The target is EspC, an excreted protein of the type VII (ESX) secretion family from Micromonospora. The site is a helical surface where hydrophobic side chains lie among charged and polar ones.

Target sequence: MPPPDGLTEDQLKVATDALRKDAKEWLRWSHTLYTASQTAAGLTLRGGEMCVLSEMIGLPDLYAAVKQQAAELALAGAATFLDVSDALILAARYYDESDQNARQRLTPR

The binder is a nanobody that starts as: QVQLVESGGGLVQAEGSLRLSCLVSGDDAWLHKLGWYRQAPGKQREFVARIDFIGNTDYADSVRGRFTISKDNSKKTLYLQMGSLQPEDTAVYYCRLIDDDPYWGQGTQVTVSS

Predicted starting complex, target first:
Amino acid sequence: MPPPDGLTEDQLKVATDALRKDAKEWLRWSHTLYTASQTAAGLTLRGGEMCVLSEMIGLPDLYAAVKQQAAELALAGAATFLDVSDALILAARYYDESDQNARQRLTPR
Amino acid sequence: QVQLVESGGGLVQAEGSLRLSCLVSGDDAWLHKLGWYRQAPGKQREFVARIDFIGNTDYADSVRGRFTISKDNSKKTLYLQMGSLQPEDTAVYYCRLIDDDPYWGQGTQVTVSS
């Protein structure tokens, strides 16, 4: 996507710097969700944490199933946030290359 | 400040194996995509492998199936396990922080003899 008409070199640099800062925040948010997914995946109900009646009706199995779904959802969210971060980095690189490229070259996929 | 220190290079015979290590320091460095590149004499530096913090990996076609990138979060160390090495794999191997301003390590020489 080409830059809007009338942007100065300084304004373009400020915009690409903002994109990179936002990408870093999305990366941090992705990491937070990943950590939450790992924490949820590690949760268990131990013997004795529930009464005998709840074990007889299958509550530990239900807890395990719900916990696993929550962990999987958080992991999918982490992957999505990482994709957002990547897209912002690609947008910043696009403007860097279309304007000038005296600095380093973009890494292939 | 980000620092990348490669080690583990050396001389190995064809069909041999070698594991490269890269110690990554810097608070934000470990969140980024990390990868390996290589440069043979007289050739352009080329992509070898990358890994993100979730564990998604990507490989160059020339090394897929033979090389494995991995990381140890507790040691902040990136690894490249190279198997079925061929003389064409002879190069200086570089560790890189990929998705921001590129930081390169100093490189480690891998030489595969026939």

All structures and binding outcomes here come from a structure prediction model, and none has been measured. Residues are numbered sequentially along each chain, not by an antibody scheme.

At the start, the binder's CDR2 loop covers a largely hydrophobic patch. Its Phe53 lies against target Leu27, Ser30, His31, Tyr34 and Leu82, and its Ile54 against target Tyr34, Ala78, Ala79 and Leu82. In CDR1, Leu31 rests on target Leu27 and His31, while Lys33 forms a salt bridge with target Asp86. Each mutant is built from and compared with the parent, the best design so far.

The first mutant, L31N, K33Y and I54L, comes out behind in the prediction. The model cannot place it reliably, so its contacts are unknown. It makes a hydrophobic contact polar, removes the charge facing target Asp86 and reshapes the side chain on the patch, any of which could matter.

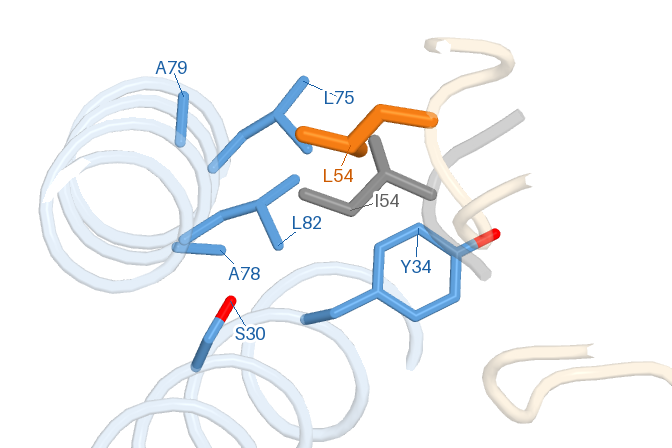
I54L beside target Tyr34, Ala78, Ala79 and Leu82, with the old side chain gray, the new one orange and target residues blue. Here and below, any dashes link polar atoms that lie close in one sampled model; a bond that most other predictions lack is treated as absent in the text.

D28S with F53Y leaves predicted binding about level, and the parent stays. Binder Asp28 has no stable contact to lose, and tyrosine preserves the aromatic ring of Phe53. That similarity may explain the tolerance, though the mutant's placement is uncertain.

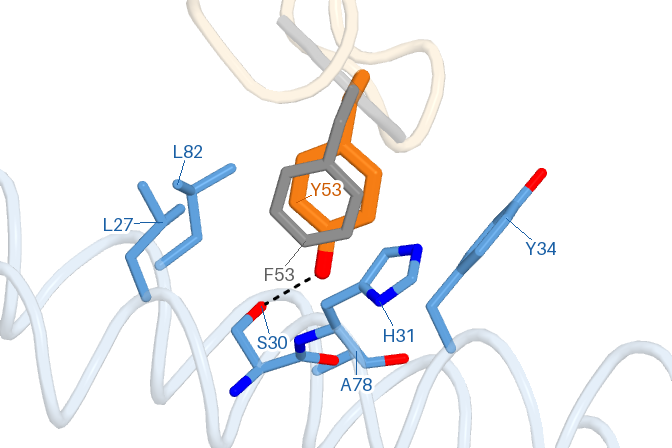
F53Y among target Leu27, Ser30, His31, Tyr34 and Leu82.

Together, A29S, W30T and I54M are predicted to boost binding, and this mutant becomes the parent. Flexible Met54 keeps isoleucine's contacts with target Tyr34, Ala78 and Ala79, but not Leu82. In CDR1, position 29 stays free, while position 30 now grazes target His31. The binder also shifts: its Leu31 leaves target Leu27, and its Asp100 gains a salt bridge with target Lys24. The benefit may lie in this repositioning.

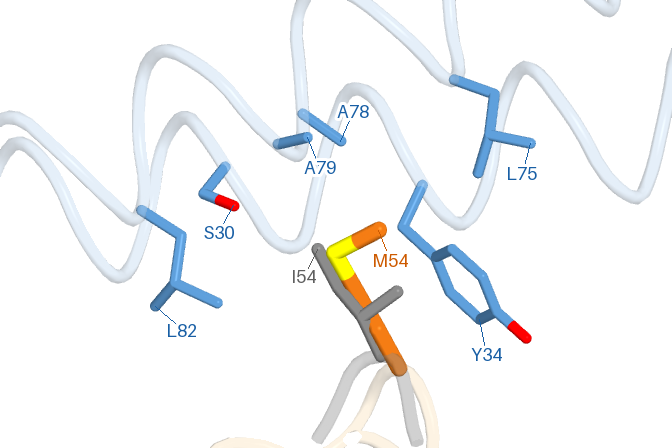
I54M beside target Tyr34, Ala78, Ala79 and Leu82.

The combination D28Y, L31K and N56V falls far behind in the prediction. In the parent, binder Asp28 pairs with target Arg28, Leu31 rests on target His31, and Asn56 of CDR2 has no lasting partner. No dependable pose emerges, but removing an acid and adding a lysine near an arginine plausibly spoils the charge match.

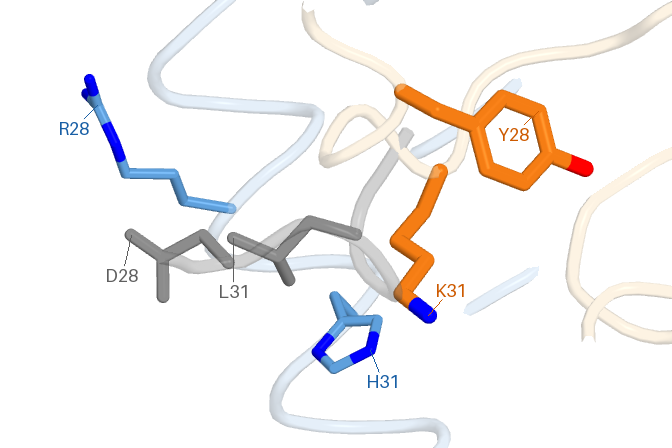
L31K and D28Y near target Arg28 and His31.

R50L, F53W and I98L are predicted to diminish binding sharply. Binder Arg50 and Ile98 only brush target Pro108 and Arg109's helical neighbor on the surface is not involved; the contact of Ile98 is a light one with target Arg93. Binder Phe53, by contrast, is well seated. Tryptophan may be too bulky there, although the model offers no clear arrangement to check.

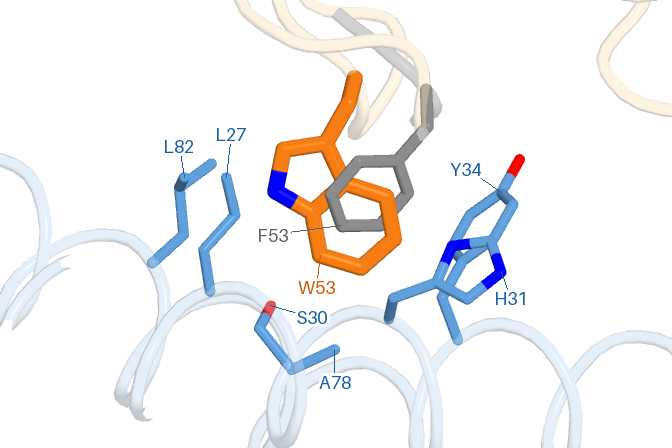
F53W among target Leu27, Ser30, His31 and Tyr34.

Pairing K33Y with D58E puts the mutant behind in the prediction. Both binder positions form salt bridges in the parent, Lys33 with target Asp86 and Asp58 with target Arg109. The new contacts are unresolved, but glutamate keeps its charge and tyrosine does not, making the lost lysine the likelier cause.

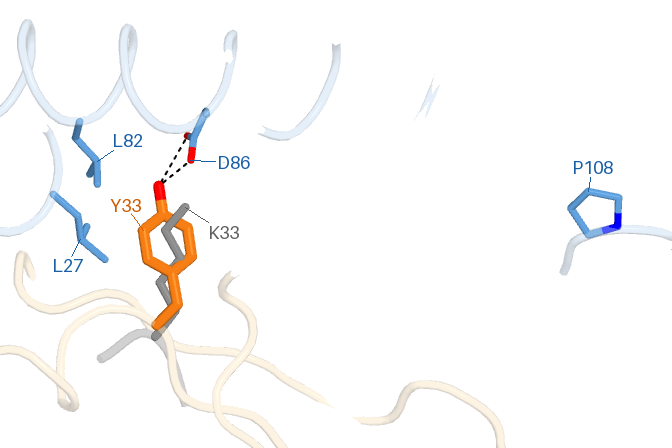
K33Y near target Leu27, Leu82 and Asp86.

With F53S and D99N, predicted binding diminishes greatly. Binder Asp99, in CDR3, only skims target Lys24 and Leu27, whereas Phe53 covers the surface from target Leu27 to Tyr34. The mutant finds no settled position, and small, polar serine probably leaves that surface bare.

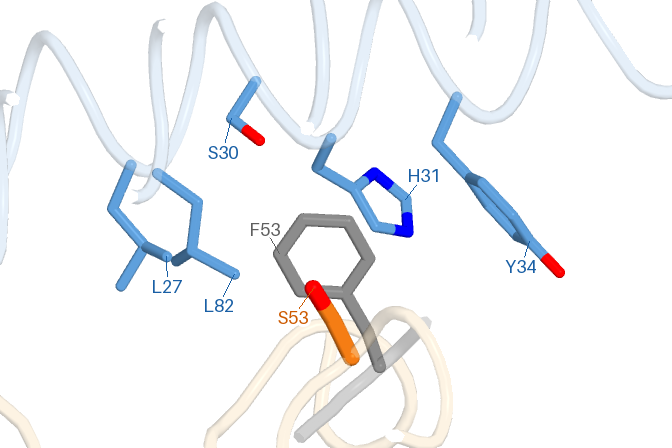
F53S overlaid on the parent's pose, near target Leu27, His31 and Tyr34.

A mutant carrying H32R, I98Y and D99A comes out ahead in the prediction and is the new parent. Binder His32 had no stable contact, but Arg32 lies against target Leu27, hydrogen-bonds to Ser85 and forms a salt bridge with Asp86. Its long stem and charged tip suit this mixed surface. In CDR3, Tyr98 loses isoleucine's slight touch on target Arg93, and Ala99 grazes target Ile89 and Arg93. As the binder shifts, its Leu31 backbone bonds to target His31 and its Asp100 leaves target Lys24. The arginine is a likely contributor, but is not tested alone.

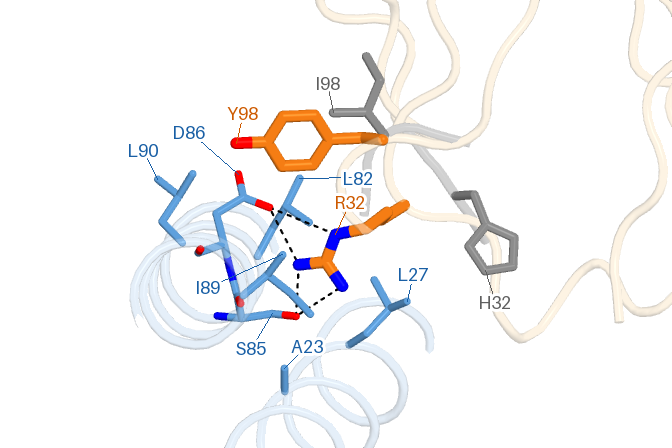
H32R and I98Y near target Leu27, Ser85, Asp86 and Ile89, with the old binder overlaid on the new pose.

D52N, D58E and D100L land far behind in the prediction. In this parent, binder Asp52 contacts target Leu82, binder Asp58 is unengaged, and binder Asp100 makes a salt bridge with target Arg20. Leucine cannot keep that pairing, a plausible cost, although the mutant has no trustworthy pose.

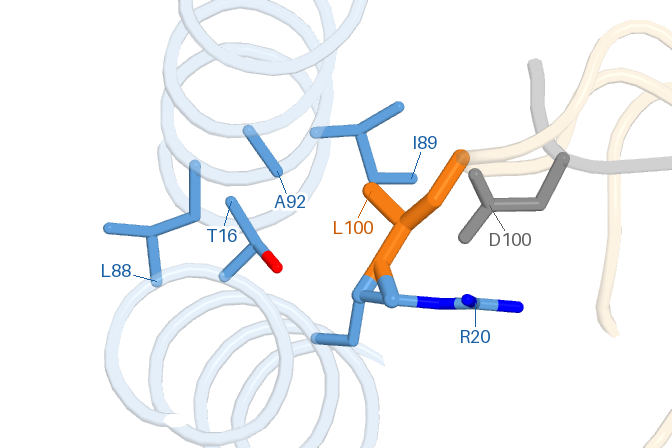
D100L near target Thr16, Arg20 and Ile89.

Combining L31Y, D100L and P102D is predicted to diminish binding substantially. Binder Leu31 bonds to target His31 through its backbone, and Pro102 in CDR3 has no regular partner. With the new geometry uncertain, suspicion again falls on losing the acid facing target Arg20.

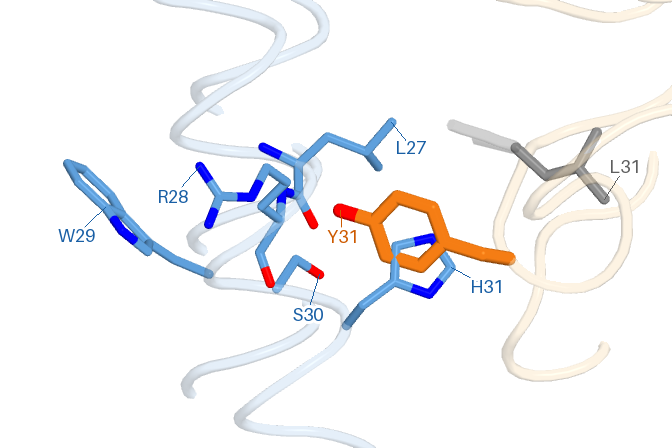
L31Y overlaid on the parent's pose, near target Leu27, Arg28 and His31.

The prediction puts F53N with Y98I far behind the parent. Binder Tyr98 has no persistent contact, while Phe53 sits against target Ser30, His31, Tyr34 and Leu82. The mutant cannot be placed with confidence, but asparagine seems a poor substitute for a broad hydrophobic ring.

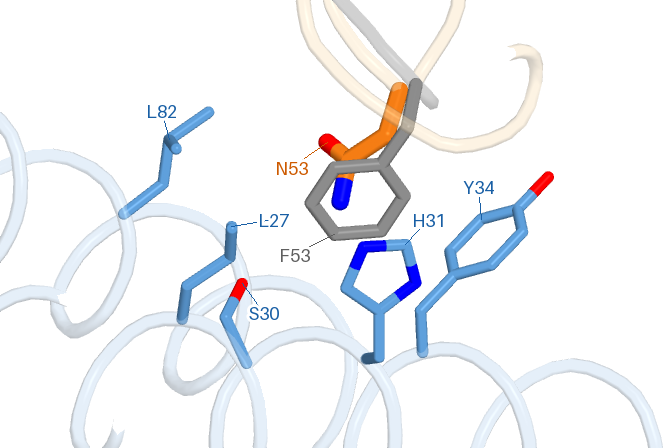
F53N overlaid on the parent's pose, near target His31, Tyr34 and Leu82.

L31E, F53L and Y98L are expected to diminish binding steeply. Their contacts are unresolved. Leucine keeps binder position 53 hydrophobic, so the flat shape of phenylalanine may matter too, though the new charge near target His31 could share the blame.

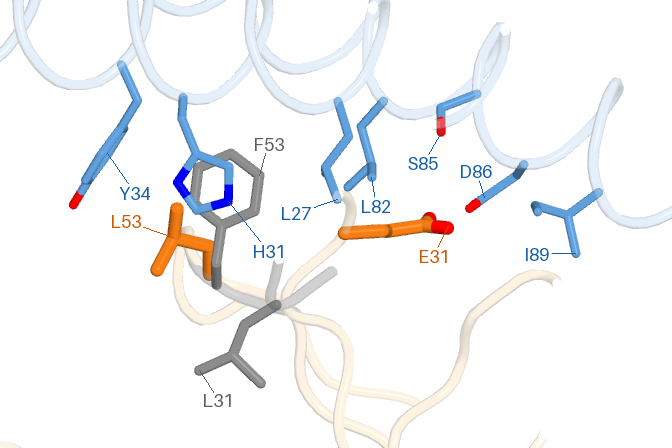
F53L and L31E overlaid on the parent's pose, with target Leu27, His31, Tyr34 and Leu82.

S29E and T30E are predicted to boost binding, and both are carried forward. Binder Thr30 only grazed target Leu27, whereas the longer Glu30 lies against target Leu27 and His31 and hydrogen-bonds to the histidine. Binder Glu29 gives up serine's faint contacts, which points to position 30 as the likelier source of the gain. The backbone of binder Ala99 also picks up a hydrogen bond to target Arg93.

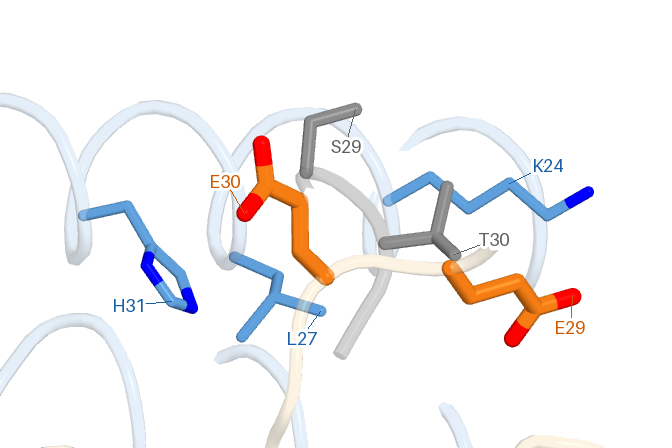
T30E and S29E near target Lys24, Leu27 and His31.

The mutant with K33Y, L34I and D52N comes out far behind in the prediction. Binder Tyr33 still reaches target Leu82 and adds Leu27, but a hydrogen bond replaces the salt bridge with Asp86. Binder Asn52 stays on target Leu82, and binder position 34 remains unengaged. The pose moves, and despite gains elsewhere, binder Glu30 loses its packing and Leu31 its backbone bond. Extra aromatic contact apparently does not compensate.

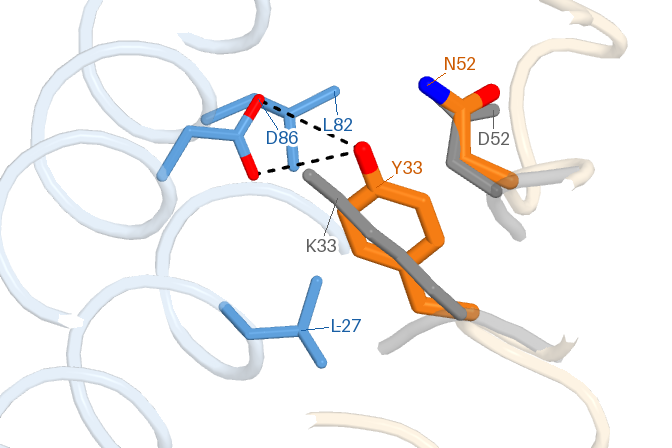
K33Y and D52N near target Leu27, Leu82 and Asp86, with the old binder overlaid on the new pose.

Predicted binding diminishes greatly with E29S, K33Y and D100L. Binder Glu29 has no stable partner, but the other substitutions remove the charges paired with target Asp86 and Arg20. Those losses are a reasonable explanation, with no reliable structure to confirm it.

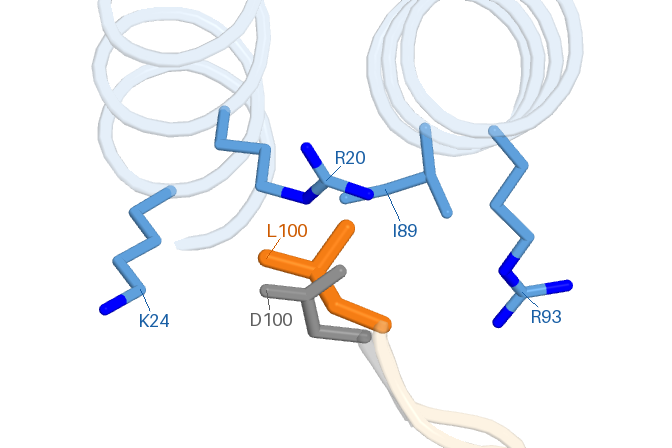
D100L overlaid on the parent's pose, near target Arg20, Ile89 and Arg93.

Introducing L31Y, D52N and N56D leaves the mutant far behind in the prediction. Binder Tyr31 spreads over target Leu27, Arg28 and His31 in place of the backbone bond, while contacts at binder positions 52 and 56 are unchanged. Neighboring Glu30 loses both its packing and its hydrogen bond, suggesting that tyrosine gains its place at the glutamate's expense.

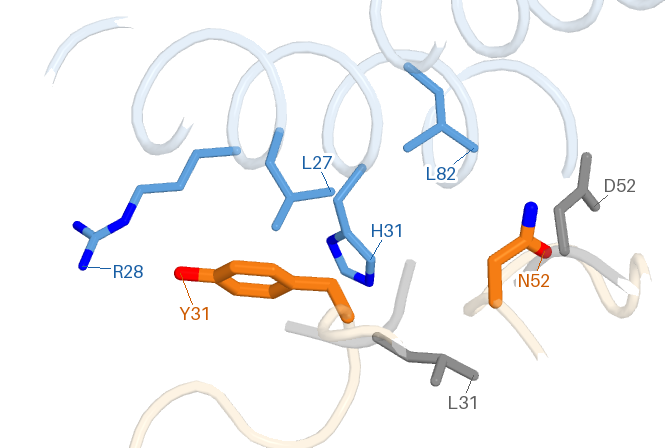
L31Y and D52N with target Leu27, Arg28, His31 and Leu82.

L31Q, K33N and P102V are predicted to diminish binding severely. Binder Gln31 retains the backbone bond, and Val102 brushes target Arg93 as proline did. Short, neutral Asn33, however, loses target Leu82 and Asp86, and the hydrogen bonds from binder Glu30 and Ala99 disappear. Lysine's reach and charge probably both matter.

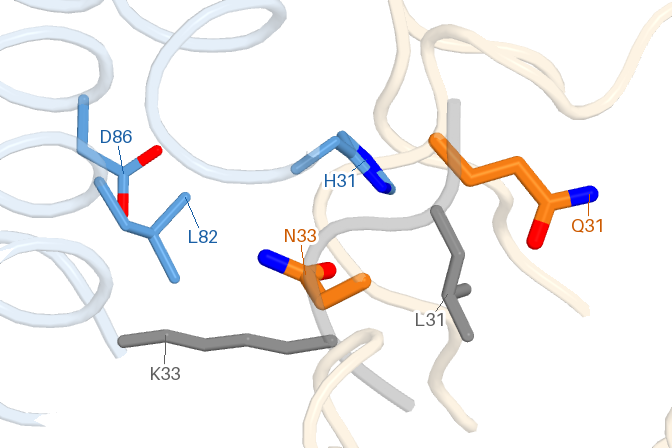
L31Q and K33N with target His31, Leu82 and Asp86.

With E30R, M54E and P102G, the design falls far behind in the prediction. Binder Pro102 had only slight contact, but the other substitutions reverse the charge beside target His31 and put an acid against target Tyr34, Ala78 and Ala79. Either could be costly, and no convincing pose separates them.

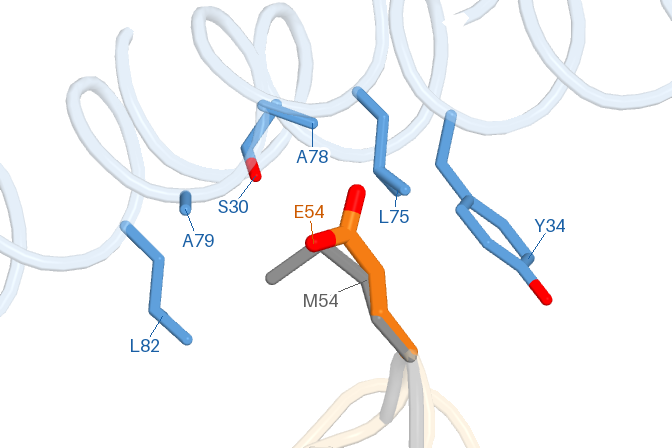
M54E overlaid on the parent's pose, near target Tyr34, Ala78 and Ala79.

The best design is therefore the parent formed by S29E and T30E. Relative to the start it carries A29E, W30E, H32R, I54M, I98Y and D99A. It comes out far ahead in the prediction, with moderate confidence in the modelled interface.

Final sequence: QVQLVESGGGLVQAEGSLRLSCLVSGDDEELRKLGWYRQAPGKQREFVARIDFMGNTDYADSVRGRFTISKDNSKKTLYLQMGSLQPEDTAVYYCRLYADDPYWGQGTQVTVSS

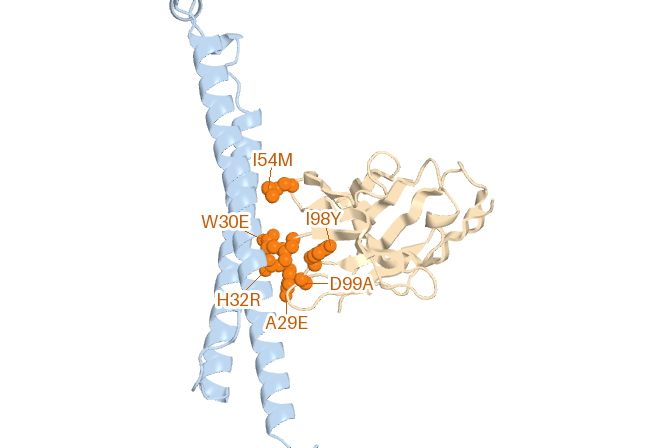
The whole final complex, with the target pale blue, the binder pale orange and side chains that differ from the start as orange spheres.

For this target, the predictions favor a hydrophobic contact supported by matched charges. In CDR2, that means a single aromatic ring at position 53 and a nonpolar side chain such as methionine at 54, covering the patch around target Tyr34. In CDR1, they favor glutamate at 30 against target His31, leucine at 31 with its backbone bond, and long, positive side chains at 32 and 33 reaching target Asp86. In CDR3, they favor aspartate at 100 facing target Arg20, with the backbone at 99 and 100 bonding to target Arg93.

Because substitutions always come in groups, these preferences are inferences. On that footing, the predictions argue against removing the charge at binder position 33 or 100, putting tryptophan or a nonaromatic residue at 53, placing an acid at 54, swapping Asp52 for asparagine, or crowding Glu30 with a bulky residue at 31.